# Designing a minibinder against SecB

The target is the protein-export protein SecB from Acetobacteraceae.

Target sequence: MSDQPIQLPNPPNGEPPLPLTLNIQFTKDLSFEVPGAPGIFATLREQPRVDLALDVQARPVQEGENVFEISLIIRADAKAADGTQCFIAELTYCGIFTVNVPQEHLEPVLLVECPRLLFPFARNILADVTAGGGFPPVMLNPIDFVQLWQNRRGQTSGTA

Starting binder: VSKKAFEEFWKEVSENAMRELKRRLAYQAARGMSGKELREMIKEFVESYEITMKRYLEYLEKQ

All structures and binding effects here are computed rather than measured, and only experiments could confirm them.

## E to I at position 20, L to I at 25, F to R at 45, Y to W at 59

In the binder's first helix, E20 hydrogen-bonds to target L22's backbone and L25 touches target F121. In its second, F45 meets target R116 and L117, and Y59 target Q150. What does replacing all four do?

Predicted affinity decreases sharply, with no reliable placement. The new arginine may be repelled by target R116.

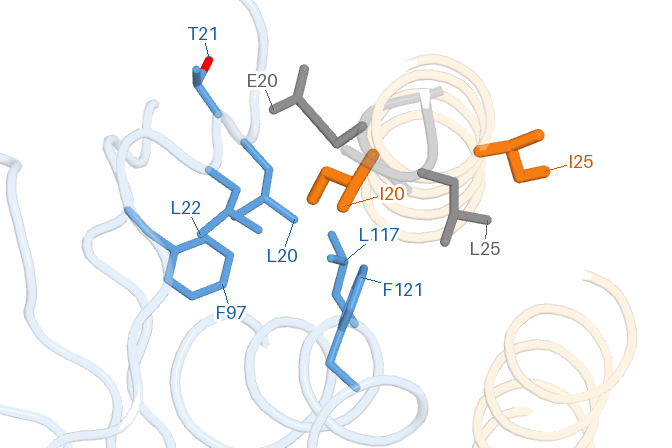
Isoleucines 20 and 25 are overlaid near target L22 and F121, with old side chains gray, new ones orange and target residues blue. Dashes in these pictures mark polar contacts in a single prediction; some don't hold up in repeat predictions, and the text doesn't count them.

## K to R at position 11, V to L at 13, R to K at 55

Binder K11 has no lasting contact, V13 touches target E113, and R55 salt-bridges target D144. Do these mutations matter?

They are predicted to be neutral and are dropped. Binder L13 adds target L20 and V109, and K55 keeps the bridge, but contacts lost nearby may offset the gain.

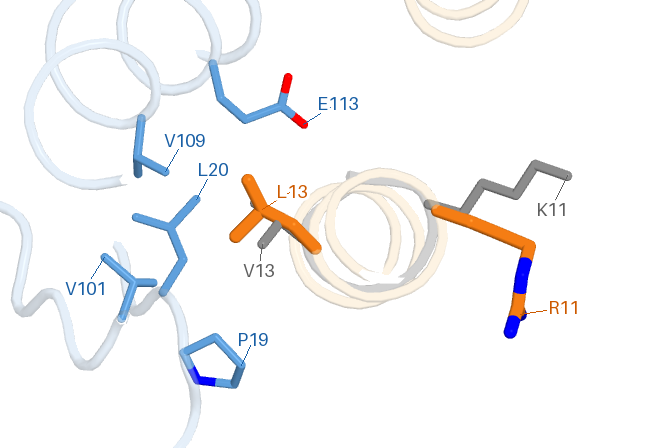
Binder L13 and R11 appear with target L20, V109 and E113.

## F to N at position 9, A to L at 17, R to Y at 23, I to V at 51

The old residues meet target V101, H105 and V109 (position 9), E113 (17), L22's backbone (23), and P142 and D144 (51). How does the design fare?

It is predicted to bind far more weakly, and its position is uncertain. Asparagine probably covers the target's valines poorly.

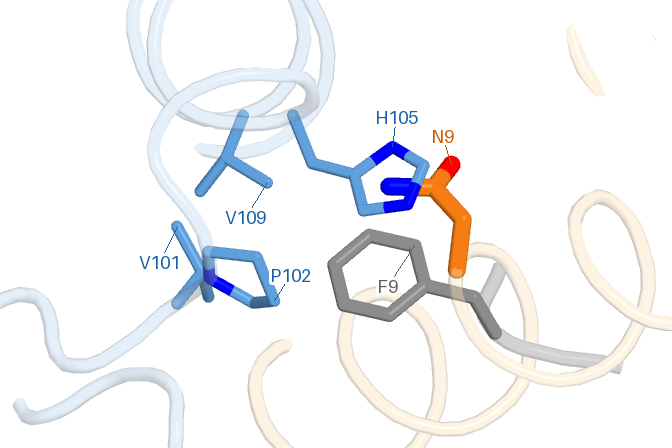
Asparagine 9 is overlaid near target V101, H105 and V109.

## L to Y at position 21, Q to H at 28, F to E at 45, S to N at 48

Binder L21 and, marginally, Q28 touch target F121, while F45 and S48 hydrogen-bond to target R116. What happens when they change?

Predicted affinity is much lower, with no dependable pose. Losing hydrophobic cover over target L117 may contribute.

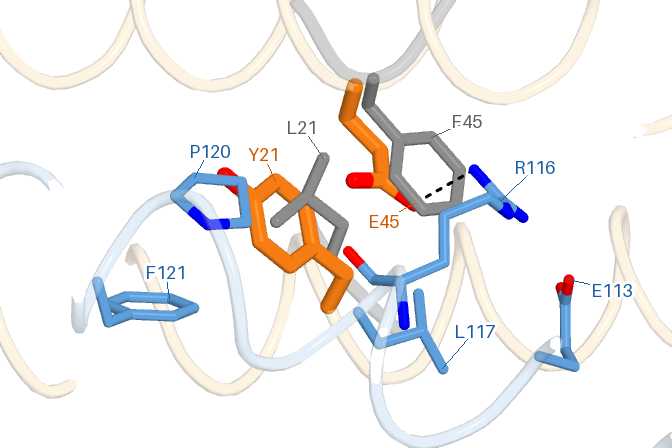
Binder E45 and Y21 appear with target R116, L117 and F121.

## V to I at position 1, S to A at 14, E to R at 20, M to F at 41

The old residues respectively graze target E104, hydrogen-bond to E113, hydrogen-bond to L22, and cover P120 and F121. How does the interface respond?

The modelled interface deteriorates severely, leaving no trustworthy contacts. Disrupted hydrogen bonding is one possible cause.

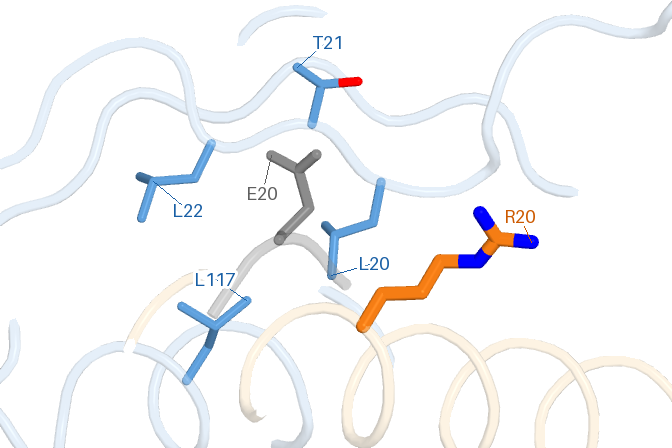
Arginine 20 is overlaid near target T21 and L22.

## F to W at position 6, R to Q at 24, E to V at 44

Binder F6 touches target H105, R24 target L22 and Q25, and E44 target F119. What do their replacements bring?

This design is predicted to bind more tightly and becomes the working design. Binder Q24 adds a hydrogen bond to target L22's backbone, V44 also reaches target P120 and R123, and binder E40 salt-bridges that arginine. Satisfying a strand's backbone and covering nonpolar surface may both help.

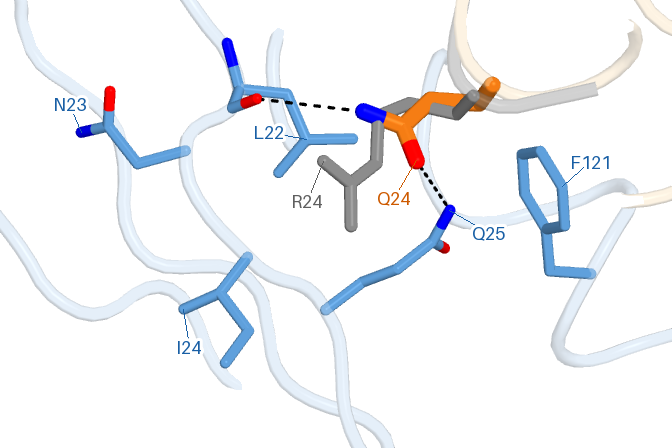
Glutamine replaces binder R24 beside target L22, Q25 and F121.

## V to I at position 13, N to K at 16, E to V at 20, R to D at 55

Binder V13 touches target E113, N16 and E20 hydrogen-bond to the target backbone at L20 and L22, and R55 pairs with target D144. Where does this set lead?

Predicted affinity decreases greatly. The binder shifts, loses both backbone bonds and puts D55 beside target D144, probably causing repulsion.

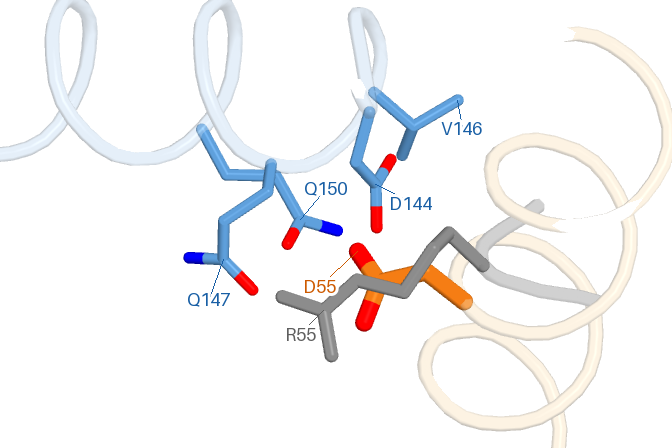
Aspartate replaces binder R55 near target D144 and V146.

## W to F at position 6, W to F at 10, N to L at 16, L to M at 21

The tryptophans lie along the target helix from H105 to E113, binder N16 bonds to target L20, and L21 covers target L117 and F121. What is the combined effect?

It is predicted to be deleterious. The smaller rings hardly reach the target and binder L16 lacks the backbone bond, which likely outweighs new packing elsewhere.

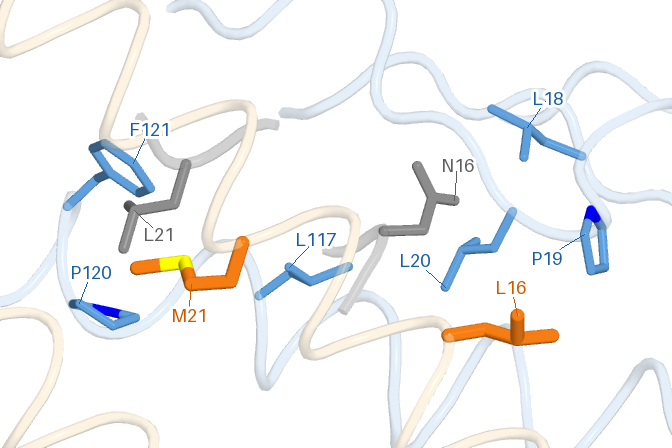
Binder M21 and L16 appear with target P19, L117 and F121.

## F to N at position 9, E to H at 20, Y to D at 59

Binder F9 covers target V101 and V109, E20 bonds to target L22, and Y59 meets target W149, Q150 and R153. How do polar replacements compare?

Predicted affinity is far lower, and no convincing pose emerges. Removing aromatic packing from both helices may be responsible.

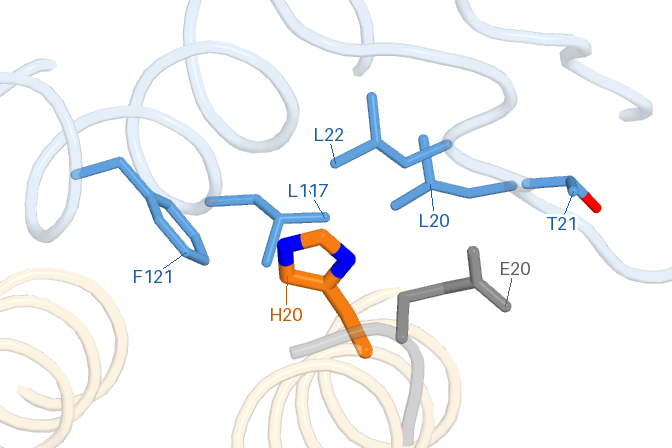
Histidine 20 is overlaid near target T21 and L22.

## V to L at position 13, E to K at 37, Y to E at 49, R to K at 55

Binder E37, in the second helix, has no steady partner, while V13, Y49 and R55 contact target E113, R116 and D144 respectively. What changes?

Predicted affinity increases, and all four mutations carry forward. Binder K37 salt-bridges target D128 and hydrogen-bonds to N124, while binder L13 again packs more widely. Since L13 and K55 appeared in a neutral design, K37 is a plausible but unproven contributor.

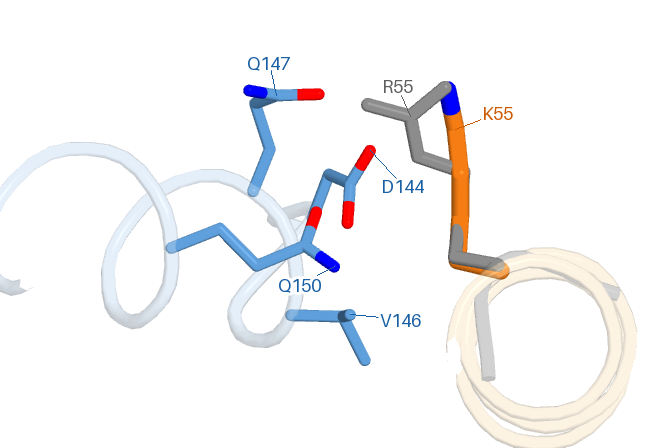
Lysine replaces binder R55 beside target D144 and V146.

## F to W at position 9, N to V at 16, E to H at 47

Binder F9 sits by target V101, N16 bonds to target L20, and E47 brushes target P142. Does the balance move?

Predicted affinity is about unchanged, and the working design stays. Added packing on target P102 and P142 may compensate for the lost backbone bond.

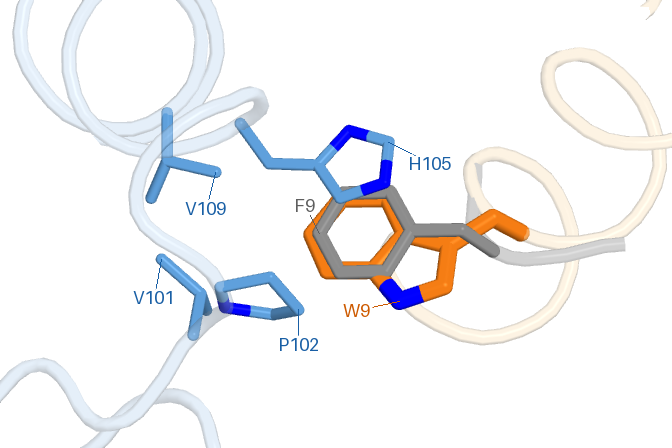
Tryptophan replaces binder F9 beside target V101, P102 and H105.

## E to K at position 20, K to E at 37, E to R at 40, K to Q at 55

Binder E20 bonds to target L22, and the other three salt-bridge target D128, R123 and D144. What follows from rearranging these charges?

The design is predicted to bind much more weakly and has no clear placement. The reversals at 37 and 40 probably turn attraction into repulsion.

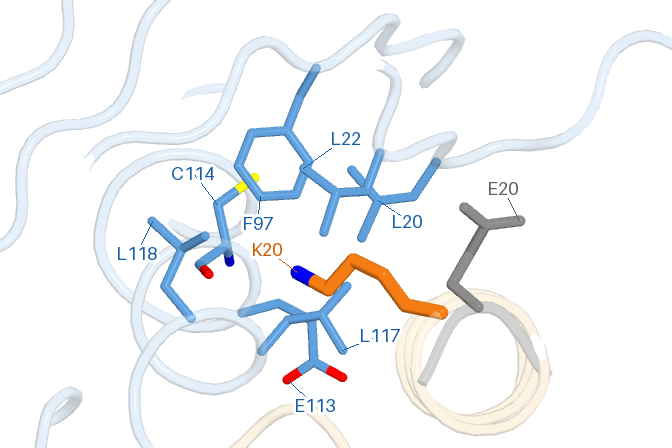
Lysine 20 is overlaid near target L20, L22 and L117.

## L to G at position 13, N to D at 16, R to I at 23

Binder L13 rests against target L20 and V109, while N16 and R23 bond to the target strand's backbone. How does this trio turn out?

It is predicted to be strongly deleterious, with the pose unresolved. Glycine offers no side chain for packing and may loosen the helix.

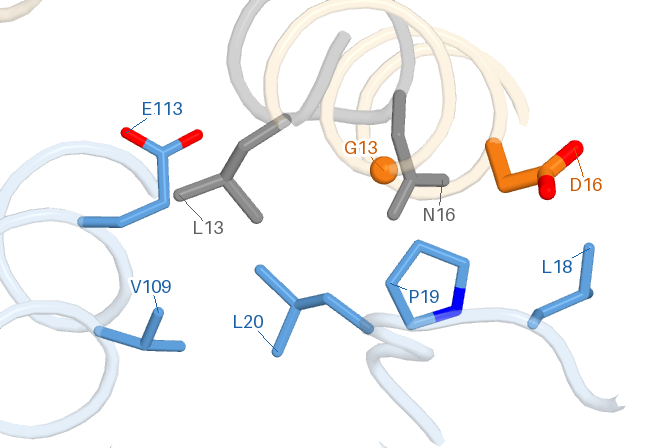
Binder G13 and D16 appear with target P19, L20 and V109.

## E to M at position 20, K to Y at 37, S to E at 48

The old residues hydrogen-bond to target L22, N124 and R116 respectively. What do the new ones achieve?

The modelled interface deteriorates greatly. Binder M20 and E48 gain packing, but Y37 loses touch and bonds to target L22's backbone vanish. The extra packing apparently cannot replace those polar contacts.

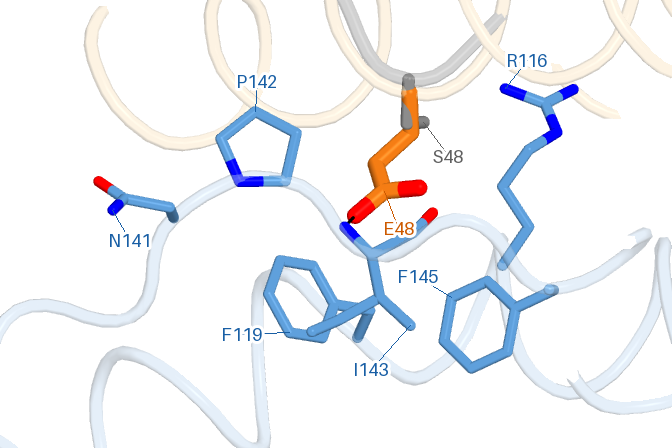
Glutamate replaces binder S48 near target R116, F119 and I143.

## L to Y at position 13, N to Q at 16, R to A at 23

Binder L13 and N16 meet target L20, and R23 bonds to target L22. What does resizing them do?

Predicted affinity is lower. Binder Y13 and Q16 keep similar contacts, so the bond lost at 23, or crowding by tyrosine, may be the cost.

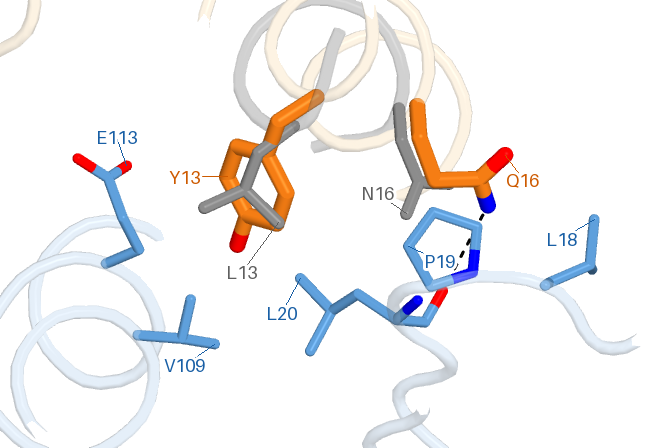
Binder Y13 and Q16 appear with target L18, L20 and V109.

## V to P at position 1, L to M at 21, M to V at 41, K to R at 43

Binder V1 skims target E104, L21 and M41 share target F121, and K43 has no regular contact. How does this combination perform?

It is predicted to be beneficial and becomes the working design. Binder P1 and W6 now lean on target E104, and W10 gains target V112 and E113. That may outweigh placing binder R43 near the like-charged target R123, though no mutation is tested alone.

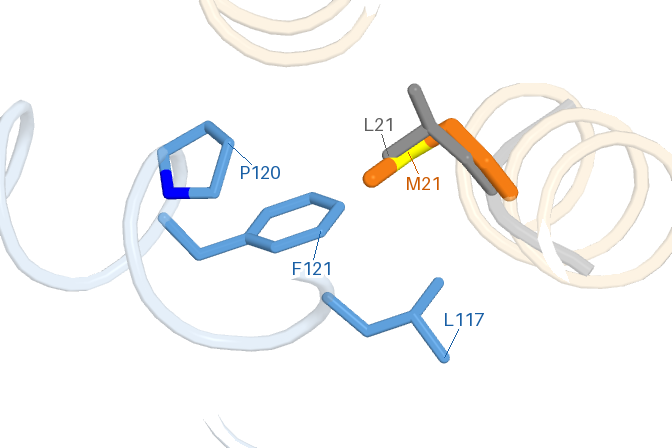
Methionine replaces binder L21 beside target L117 and F121.

## L to S at position 13, E to K at 20, F to M at 45, E to V at 49

Binder L13 and E20 meet the target strand, F45 covers target R116, L117 and P120, and E49 grazes target R116. What results?

Predicted affinity decreases steeply, without a credible pose. Reduced hydrophobic packing and the reversed charge at 20 are both suspects.

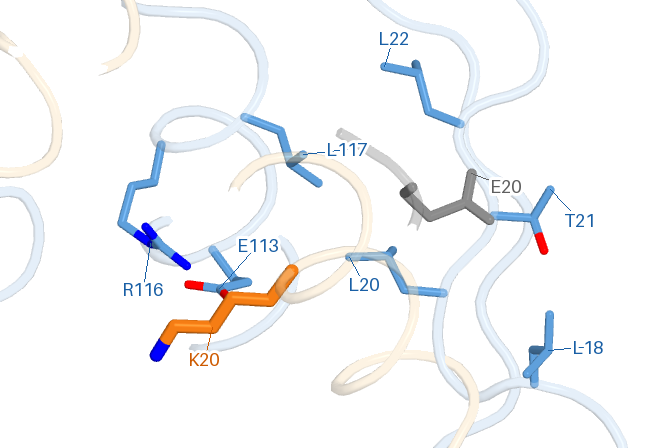
Lysine 20 is overlaid near target T21, L22 and E113.

## L to Q at position 13, Q to E at 24, K to E at 55

Binder L13 touches target V109, Q24 bonds to target L22 and Q25, and K55 pairs with target D144. How does a more acidic face fare?

It is predicted to bind far more weakly, with no settled position. Glutamine may suit the nonpolar patch poorly, and binder E55 probably repels target D144.

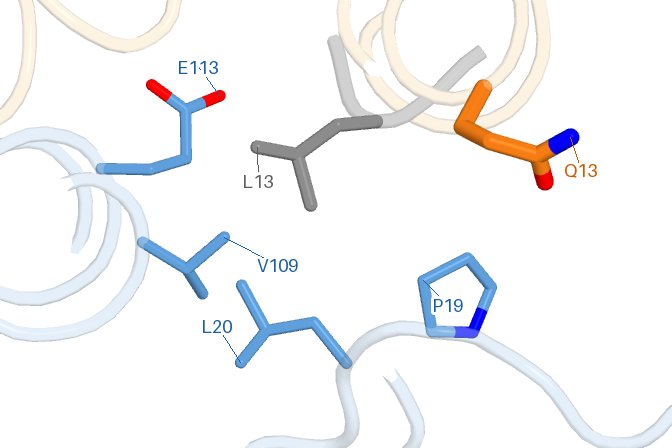
Glutamine 13 is overlaid near target L20 and V109.

## W to K at position 6, W to K at 10, E to F at 12

The tryptophans line the target helix from E104 to E113, and binder E12 just reaches target P19. What happens with lysines near those target glutamates?

Predicted affinity is much lower. Binder K10 salt-bridges target E113 and F12 rests on target P19, but K6 disengages. A charge pair seemingly cannot replace broad aromatic packing.

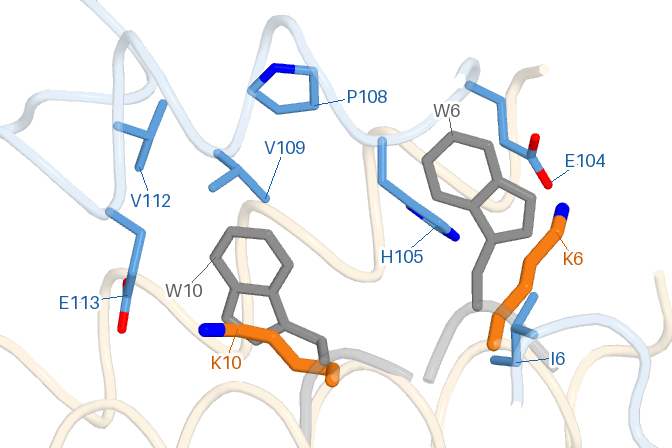
Binder K6 and K10 appear with target H105, P108 and E113.

## What this target wants

The best design is the one that introduced P1, M21, V41 and R43, and it is predicted to bind far more tightly than the start.

Final binder: PSKKAWEEFWKELSENAMREMKRQLAYQAARGMSGKKLREVIRVFVESEEITMKKYLEYLEKQ

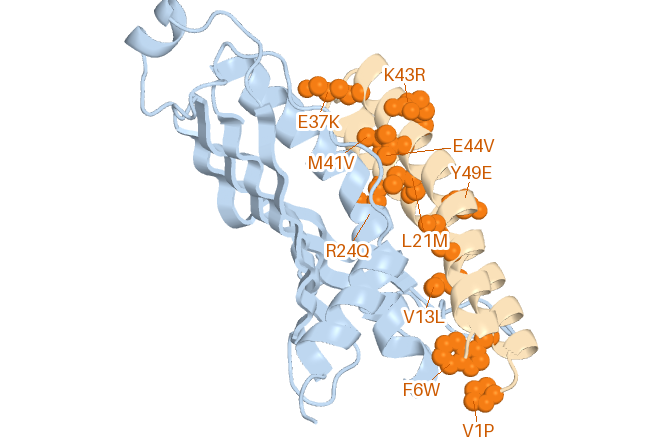
The final complex shows the target in pale blue, the binder in pale orange and its changed side chains as orange spheres.

On the binder's first helix, the predictions favor aromatics at 6, 9 and 10, leucine at 13, and a flexible hydrophobic residue at 21 against target L117 and F121. They also favor binder N16, E20 and Q24 as hydrogen-bond partners for the target strand's backbone. Every design that replaces E20 has much lower predicted affinity, though always alongside other mutations.

On the second helix, they favor nonpolar residues at 41, 44 and 45, serine at 48, and tyrosines at 56 and 59 near target W149. Binder K37, E40 and K55 complement target D128, R123 and D144. The predictions disfavor reversing those charges, making the hydrophobic anchors small or polar, and trading the bonds to target L22 for extra packing.